The binder covers a surface of helices and adjoining loops on a nuclear receptor domain-containing protein from Rhabditida, where lysines, arginines and glutamines lie among hydrophobic side chains. The binder is an antibody Fv, with its heavy chain (HC) and light chain (LC) each numbered sequentially. All structures and binding effects here are computed, and however plausible, none has been measured.

The target, possibly a single domain of the full protein: MDDLNCKPQIEYENCPVCGDRVSGYHYGLLTCESCKGFFKRTVQNKKSYQCSADQNCAVDKSCRKRCPHCRFQKCIQRGMKVEG

The starting Fv: VH: EVQLQQSGPELVQPGASVKISCKTSGYSIELRMQHWVKQSHGKSLEWIGGILALNDFLSYKQSFKDKATLTVDKSSSTAYMELNSLTSEDSAVYYCATNLMEYWGQGTLVTVSA VL: DILLTQSPAILSVSPGERVSFSCRASQSVYKLLHWFQQRINGSPRLLIEYTTKLASGIPSRFSGSGSGTDFTLTINSVESEDIADYYCQQLDESPRTFGSGTKLEIK

The two are predicted to dock like this:
């Protein structure tokens, strides 16, 4: 069964970056408001991040702020994009 | 149209370094992540890393962190990958690709021989 | 690293037949799985993004399905230009990883 077979799929479409509740289509991906804002601030302000570990830190609702590098990496990997 | 044109084949000695170029057109290199992929003869594809020039974002597979260095020259719309301390295990075809890997360069063969 | 296992290693079919490629992940990757085609001496070519979305310019005889750990690429009616290696790729965790590949041969 395809995960997208329900009409409004909010309960089945948690933010693919952090698992928080999806708020809409932002930067090419269905995401939560927090990841929308994070991505926007990162690209608009050209913020640079470094990971103090192995670039695979957990990114969920409770710990998404611990490693902005891995959060942004996940945004990009999951399909968020500046051009569309 | 989007195009990625890579530099030509390299024959190098063990211990040397090589710098592969990937000249892009049809999009802003600053705004789209550039990825690099290794394919050893007869084997599958292996992601090396990616770079987004907009904010100097870098991501590497850990096994390549000390092997590869990714850079972008925005003025020439060219991405680069430098491989250091080459061994025979680094002999492969190397590709550059866009973020979703929807566009690929033609590949650059690197052969490491004595 | 997430391991992607593709089976079988070689598929041999007649023109016009339906063929399916299997990709299994060592843990759930949700729908974050792409499929690529690589013809001999060619660069990889994106076929399917995010499990089911046909990439630009790809013929409708190609389709993808699955979620979680089990994924399938299907060619509804195989044509001679489909002779190639096929790879799956997951984007759920870094590093991005590819499957071992399945070679399609036409009888």
């Amino acid at each position: 069964m395809d995960d997208l077979n329900c009409k409004p799929q909010i309960e089945y479409e948690n933010c693919p970056v952090c698992g928080d509740r999806v708020s809409g289509y932002h930067y090419g991906l269905l995401t939560c408001e927090s990841c929308k804002g994070f991505f926007k601030r990162t690209v608009q302000n050209k913020k640079s991040y470094q990971c103090s570990a192995d670039q695979n830190c957990a990114v969920d609702k409770s710990c998404r702020k611990r490693c902005p590098h891995c959060r942004f990496q996940k945004c990009i990997q999951r399909g968020m994009k500046v051009e569309g | 149209e989007v195009q990625l044109q890579q530099s030509g084949p390299e024959l190098v000695q063990p211990g040397a370094s090589v710098k592969i170029s990937c000249k892009t057109s049809g999009y802003s290199i600053e705004l789209r992540m550039q990825h690099w992929v290794k394919q050893s003869h007869g084997k599958s594809l292996e992601w090396i890393g990616g770079i987004l020039a907009l904010n100097d974002f870098l991501s590497y597979k850990q096994s390549f962190k000390d092997k590869a260095t990714l850079t972008v020259d925005k003025s020439s719309s060219t991405a680069y990958m430098e491989l250091n301390s080459l061994t025979s295990e680094d002999s492969a075809v190397y590709y550059c690709a866009t973020n979703l890997m929807e566009y690929w360069g033609q590949g650059t063969l690197v052969t490491v021989s004595a | 690293d997430i391991l992607l296992t593709q089976s079988p290693a070689i598929l041999s079919v007649s023109p016009g037949e339906r063929v399916s490629f299997s990709c299994r992940a060592s843990q759930s990757v949700y729908k974050l799985l792409h499929w690529f085609q690589q013809r001999i001496n060619g660069s990889p070519r994106l076929l399917i993004e995010y499990t089911t979305k046909l990439a630009s310019g790809i013929p409708s005889r190609f389709s993808g399905s699955g979620s979680g750990t089990d994924f399938t690429l299907t060619i509804n009616s195989v044509e001679s230009e489909d002779i190639a290696d096929y790879y799956c790729q997951q984007l759920d965790e870094s590093p991005r990883t590819f499957g071992s590949g399945t070679k399609l041969e036409i009888k």

At the outset, HC CDR-H2 lies across target Val43, Lys46, His69, Phe72 and Gln73, while CDR-H1 reaches Ile76 and Val82. The LC gathers around target Gln77 and Arg78. Each design is made from the best one so far, the incumbent, and compared with it.

The first design, LC Leu32Phe, is predicted to improve binding. In CDR-L1, leucine rests against target Arg78 alone, whereas phenylalanine keeps that contact and also reaches Pro16. An aromatic face suits both a proline ring and the long arginine side chain, and bridging them probably accounts for the gain. This design becomes the incumbent.

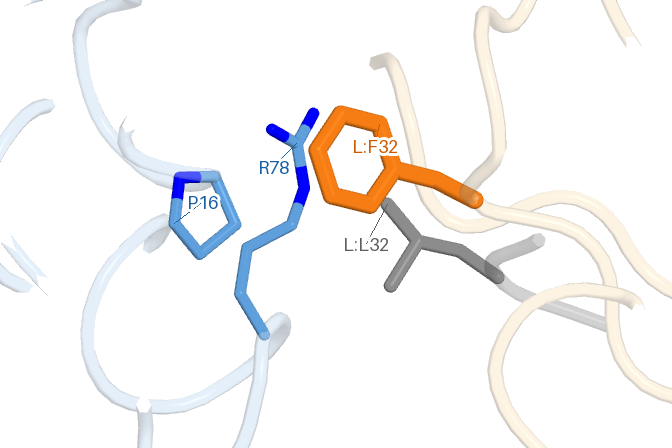
LC Leu32Phe beside target Pro16 and Arg78, with the old side chain in gray, the new one in orange and target residues in blue. Each close-up shows one of several predicted models, with close polar atoms joined by dashes; the text counts only contacts that most of the models share.

With HC Phe57Trp, predicted binding is essentially unchanged. Both rings lie against target His69, Phe72 and Gln73 from CDR-H2. The larger indole finds no new partner, so its extra area seems to add little. The incumbent keeps Phe57.

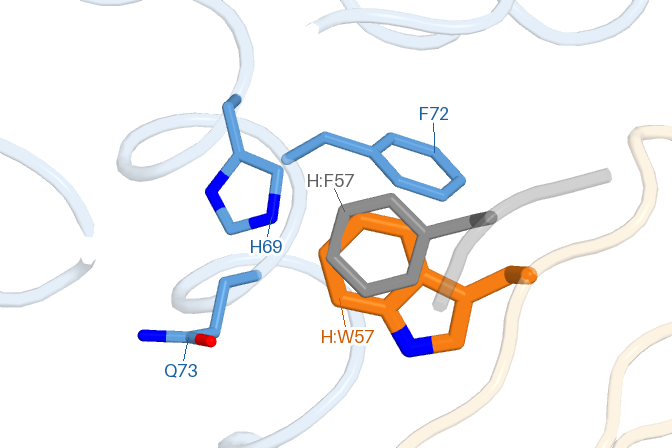
HC Phe57Trp with target His69, Phe72 and Gln73.

For LC Phe32Glu, predicted affinity decreases. Glutamate stays against target Arg78 and forms a salt bridge with it, but gives up Pro16. Charge pairing at a protein surface must compete with water, and here it apparently cannot repay the loss of nonpolar contact. Phe32 stays.

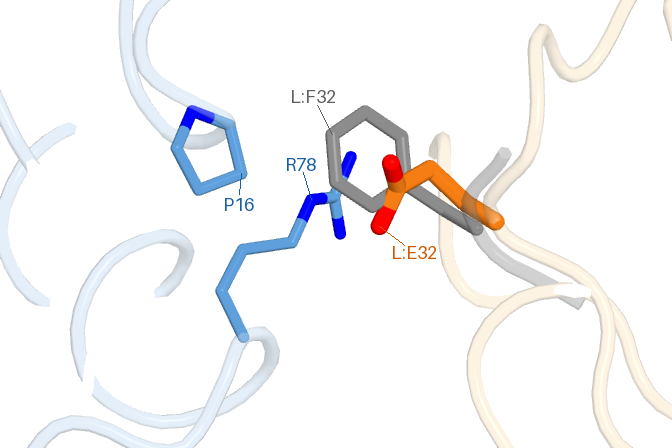
LC Phe32Glu with target Pro16 and Arg78.

HC Asn55Val is predicted to be advantageous. The CDR-H2 asparagine touches target Lys46 and hydrogen-bonds to the Lys47 backbone. Valine trades that bond for packing against Thr42, Lys46, Lys47 and Phe72. Elsewhere, LC Phe32 picks up target Leu29, and HC Glu30 loses its salt bridge to Lys46. The likely lesson is that lysine stems and a phenyl ring make a good setting for a small hydrophobic group. Val55 is carried forward.

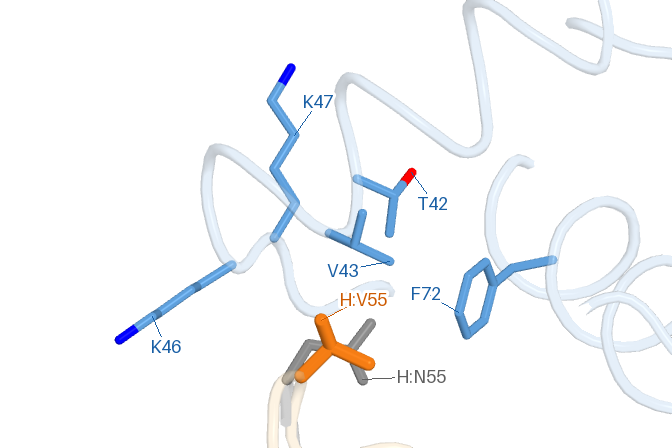
HC Asn55Val among target Thr42, Val43, Lys46, Lys47 and Phe72.

The predicted effect of HC Val55Phe is strongly negative. Valine nestles among target Thr42, Lys46, Lys47 and Phe72, but with phenylalanine the complex cannot be modelled reliably, leaving no new contacts to read. A site too tight for the ring is a reasonable guess. Val55 is retained.

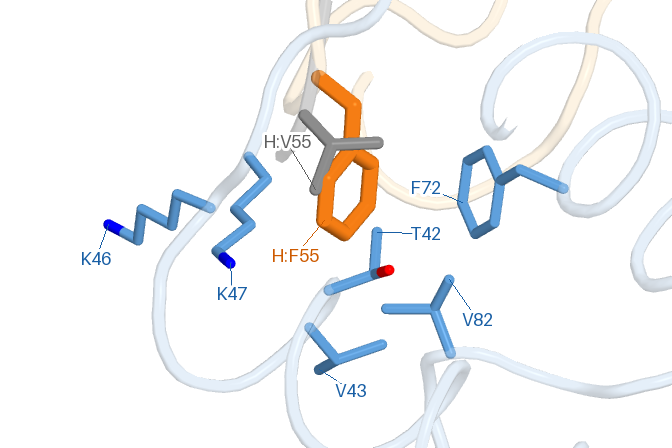
HC Val55Phe with target Thr42, Val43, Lys46, Lys47, Phe72 and Val82.

LC Leu91Trp is predicted to impair binding. In the incumbent, this CDR-L3 residue hydrogen-bonds to target Gln77 through the backbone. Tryptophan meets Arg78 and Gly79 instead, the bond disappears, and LC Phe32 comes away from Leu29. The bulky ring may shift the loop out of its hydrogen-bonding position. The change is dropped.

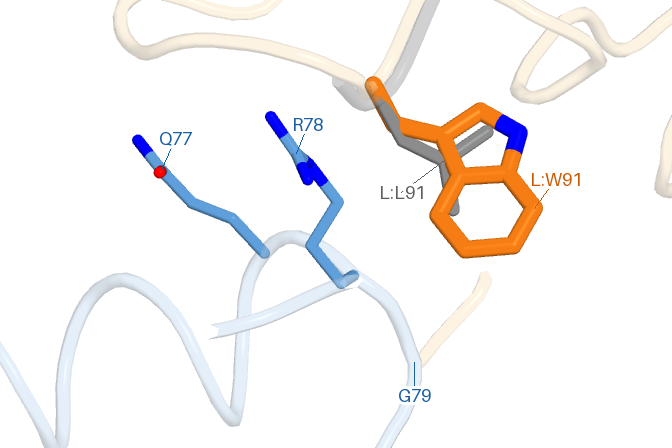
LC Leu91Trp beside target Gln77, Arg78 and Gly79.

With HC Leu54Phe, predicted binding is reduced. Leucine in CDR-H2 spans target Val43, Lys46 and Val82, while phenylalanine holds Val43 and Lys46 but misses Val82. HC Leu52 gains contact with Ile76, evidently without compensating. A branched aliphatic side chain seems to fit between the valines better than a flat ring, and Leu54 remains.

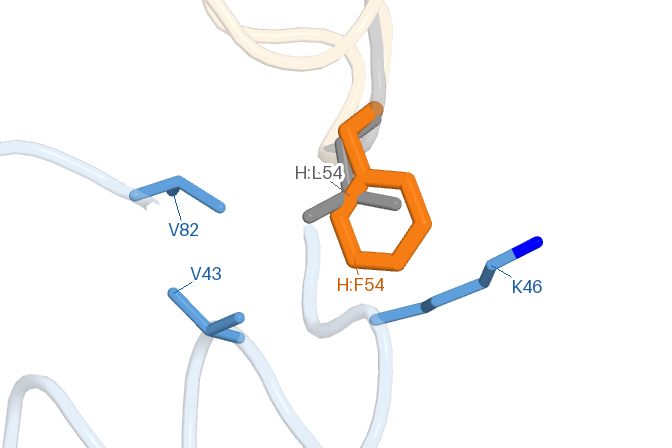
HC Leu54Phe with target Val43, Lys46 and Val82.

HC Asp56His is predicted to be tolerated, with no clear gain. Aspartate only grazes target Ser48; histidine settles against it, while LC Phe32 loses Leu29. This CDR-H2 position appears to be peripheral, with neither charge nor ring mattering much. The incumbent stands.

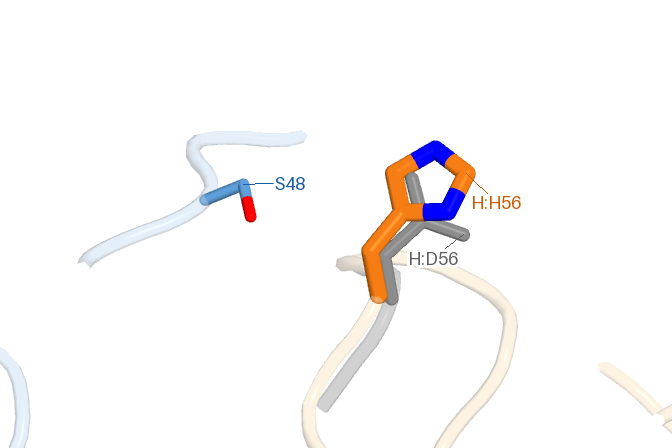
HC Asp56His next to target Ser48.

For LC Leu91Ile, predicted affinity increases. Isoleucine preserves the backbone hydrogen bond to target Gln77 and adds side-chain contact with Arg78. Tryptophan also reached Arg78 but lost the bond, so the benefit plausibly comes from having both. LC Phe32 again lets go of Leu29, which suggests that this contact is dispensable. Ile91 enters the incumbent.

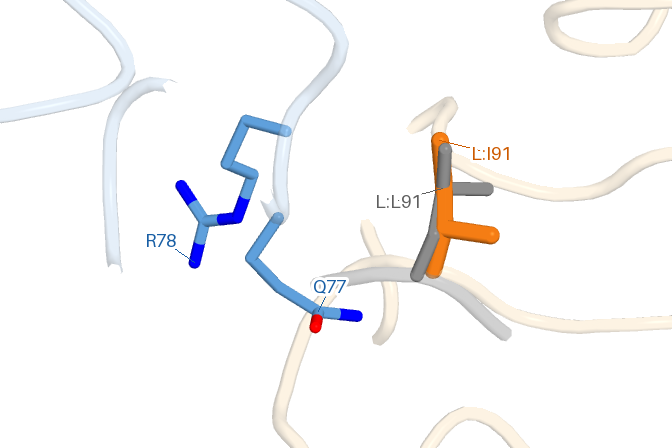
LC Leu91Ile with target Gln77 and Arg78.

LC Tyr50Asp is predicted to be damaging. The CDR-L2 tyrosine leans on target Leu29 and hydrogen-bonds to the Arg78 backbone, whereas aspartate, probably too short, makes no lasting contact. HC Phe57 and Leu58 gain contacts with His69, and HC Ser59 with Gln73, but these do not offset the loss. Tyr50 is kept.

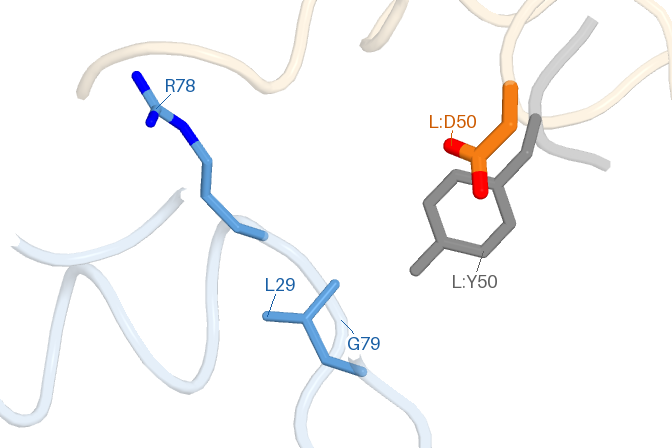
LC Tyr50Asp with target Leu29, Arg78 and Gly79.

HC Arg32Thr has a negative predicted effect. From CDR-H1, arginine lies along target Glu83 and forms a salt bridge with it. Threonine has neither the length nor the charge, and falls out of contact. HC Leu54 also loses Val82, although HC Glu30 recovers its salt bridge to Lys46. The Glu83 pairing appears to be the more useful one, and Arg32 stays.

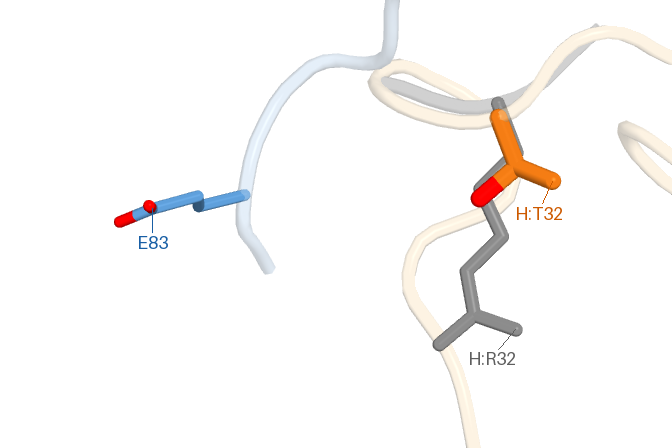
HC Arg32Thr near target Glu83.

With LC Tyr50Trp, predicted affinity decreases. Tryptophan merely skims target Gly28, Arg78 and Gly79, losing both the Leu29 contact and the hydrogen bond to the Arg78 backbone. LC Ile91 also parts from Arg78, while HC Phe57 gains His69. Taken with the aspartate result, this suggests that the site needs tyrosine's particular pairing of ring and hydroxyl. The incumbent is unaltered.

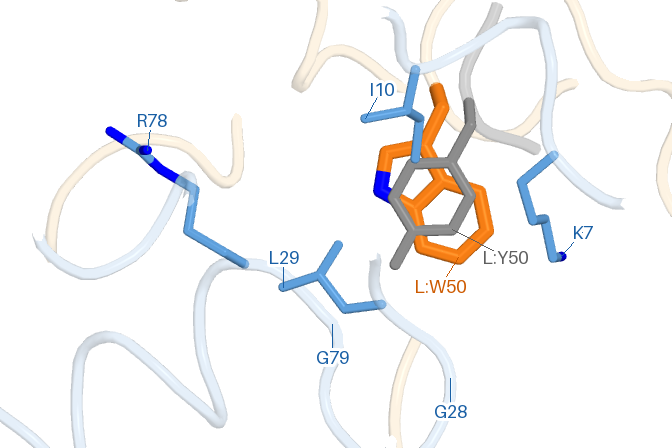
LC Tyr50Trp with target Gly28, Leu29, Arg78 and Gly79 among the residues drawn.

HC Leu31Arg + LC Phe32Asn + LC Glu93Asn is predicted to impair binding severely. HC Arg31 touches target Val82 and Glu83, as leucine does. LC Asn32 keeps Arg78 but loses Pro16, and LC Asn93 gives up a backbone hydrogen bond to Gln77, only brushing that residue and Asn56. CDR-H2 also rearranges: it gains contacts at His69 and Gln73, but HC Leu54 leaves Val43 and Lys46, and HC Val55 loses a backbone bond to Ser48. The loss of Pro16 echoes Phe32Glu, though no single change can be blamed. None is kept.

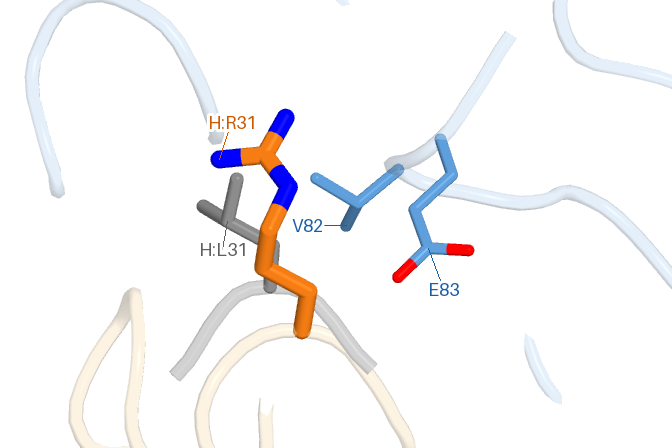
HC Leu31Arg, one of the changes in this design, with target Val82 and Glu83.

For HC Leu100Phe, predicted binding is reduced. The CDR-H3 leucine is at the margin of contact with target Gly79 and Lys81, and phenylalanine presses against both. Further contacts appear with His69, Gln73 and Lys74, while LC Tyr50 loses Leu29. The contacts do not readily explain the result, although disturbing Tyr50 may contribute. Leu100 remains.

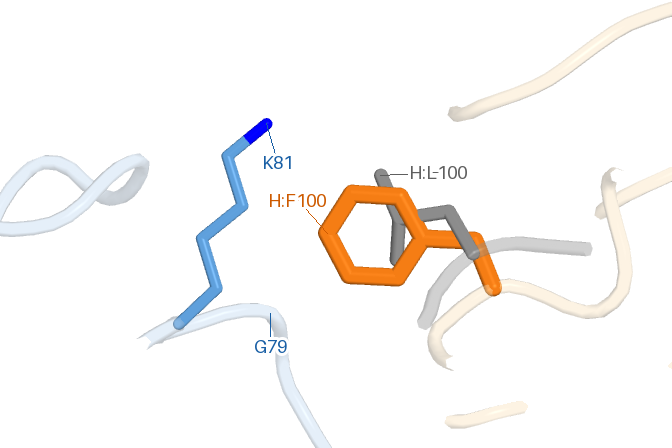
HC Leu100Phe with target Gly79 and Lys81.

With HC Phe57Leu + LC Asp92Tyr + LC Glu93Asp, predicted binding is improved. HC Leu57 keeps the contacts that phenylalanine now makes with target Phe72, Gln73 and Ile76, and adds His69. In CDR-L3, Tyr92 retains the backbone hydrogen bond to Arg78 and replaces aspartate's salt bridge with packing. Asp93 takes over that salt bridge, in place of the backbone bond from Glu93 to Gln77. HC Leu52 gains Ile76, and HC Val55 loses Thr42. Enclosing Arg78 more fully while preserving its charge partner is an attractive explanation, but the credit cannot be divided among the changes. All three pass into the incumbent.

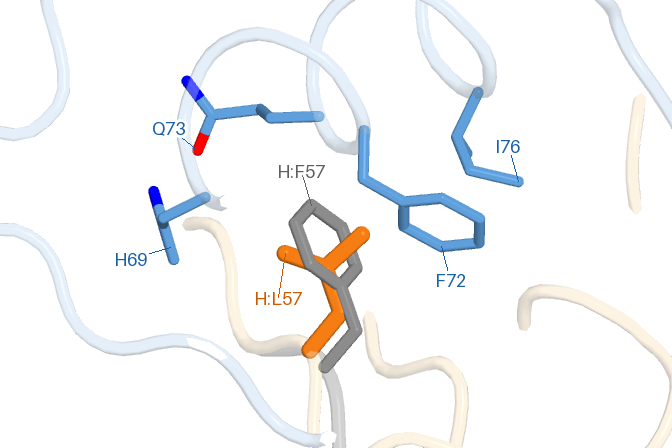
HC Phe57Leu, one of the changes in this design, against target His69, Phe72, Gln73 and Ile76.

HC Leu31Gly + LC Tyr50Trp + LC Tyr92Ala is predicted to be highly damaging. HC Gly31 loses target Glu83 and scarcely reaches Val82. LC Trp50 again forfeits Leu29 and the bond to the Arg78 backbone, and LC Ala92 keeps its backbone bond but no longer packs with Arg78. HC Arg32 also separates from Glu83 and HC Leu54 from Val43, while HC Asp56 gains Ser48. Tyr50Trp was unfavorable alone and probably contributes; the shares of the others are unknown. The set is discarded.

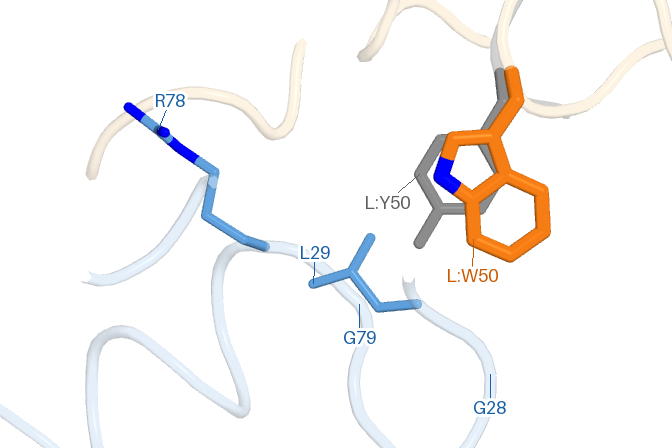
LC Tyr50Trp, one of the changes in this design, with target Gly28, Leu29, Arg78 and Gly79.

The best design overall carries HC Asn55Val + HC Phe57Leu + LC Leu32Phe + LC Leu91Ile + LC Asp92Tyr + LC Glu93Asp. Its predicted binding is much improved over the start, and its interface is modelled with confidence.

The final Fv: VH: EVQLQQSGPELVQPGASVKISCKTSGYSIELRMQHWVKQSHGKSLEWIGGILALVDLLSYKQSFKDKATLTVDKSSSTAYMELNSLTSEDSAVYYCATNLMEYWGQGTLVTVSA VL: DILLTQSPAILSVSPGERVSFSCRASQSVYKFLHWFQQRINGSPRLLIEYTTKLASGIPSRFSGSGSGTDFTLTINSVESEDIADYYCQQIYDSPRTFGSGTKLEIK

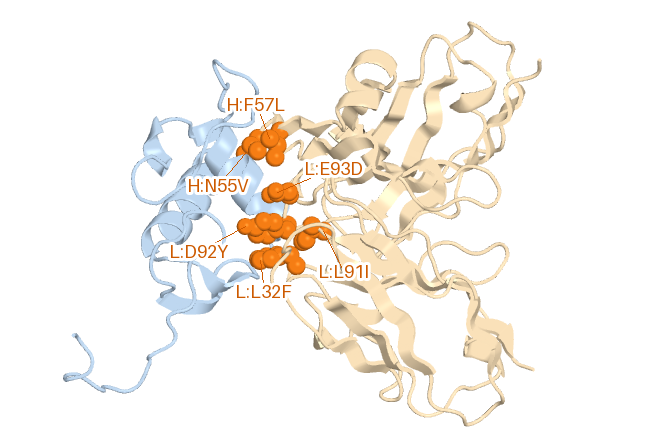
The whole final complex, with the target in pale blue, the binder in pale orange and side chains that differ from the start as orange spheres.

On the LC side, the predictions favor surrounding target Arg78. That means an aromatic ring at LC 32 that also reaches Pro16, tyrosine at LC 50 for Leu29 and the Arg78 backbone, and isoleucine at LC 91, which keeps the backbone bond to Gln77. LC Tyr92 and Asp93 supply packing and a counter-charge, though they are supported only together with HC Leu57.

On the HC side, the predictions favor modestly sized aliphatic residues: Leu54 between target Val43 and Val82, and Val55 against Lys46, Lys47 and Phe72. HC Met33, Leu52 and Leu57 cover the helical face around Phe72 and Ile76, and HC Arg32 provides a long, positive partner for Glu83. The changes to avoid are phenylalanine at HC 54, 55 or 100, tryptophan at LC 50 or 91, a short neutral residue at HC 32, and an acid in place of the ring at LC 32 or 50, however inviting the nearby arginine looks.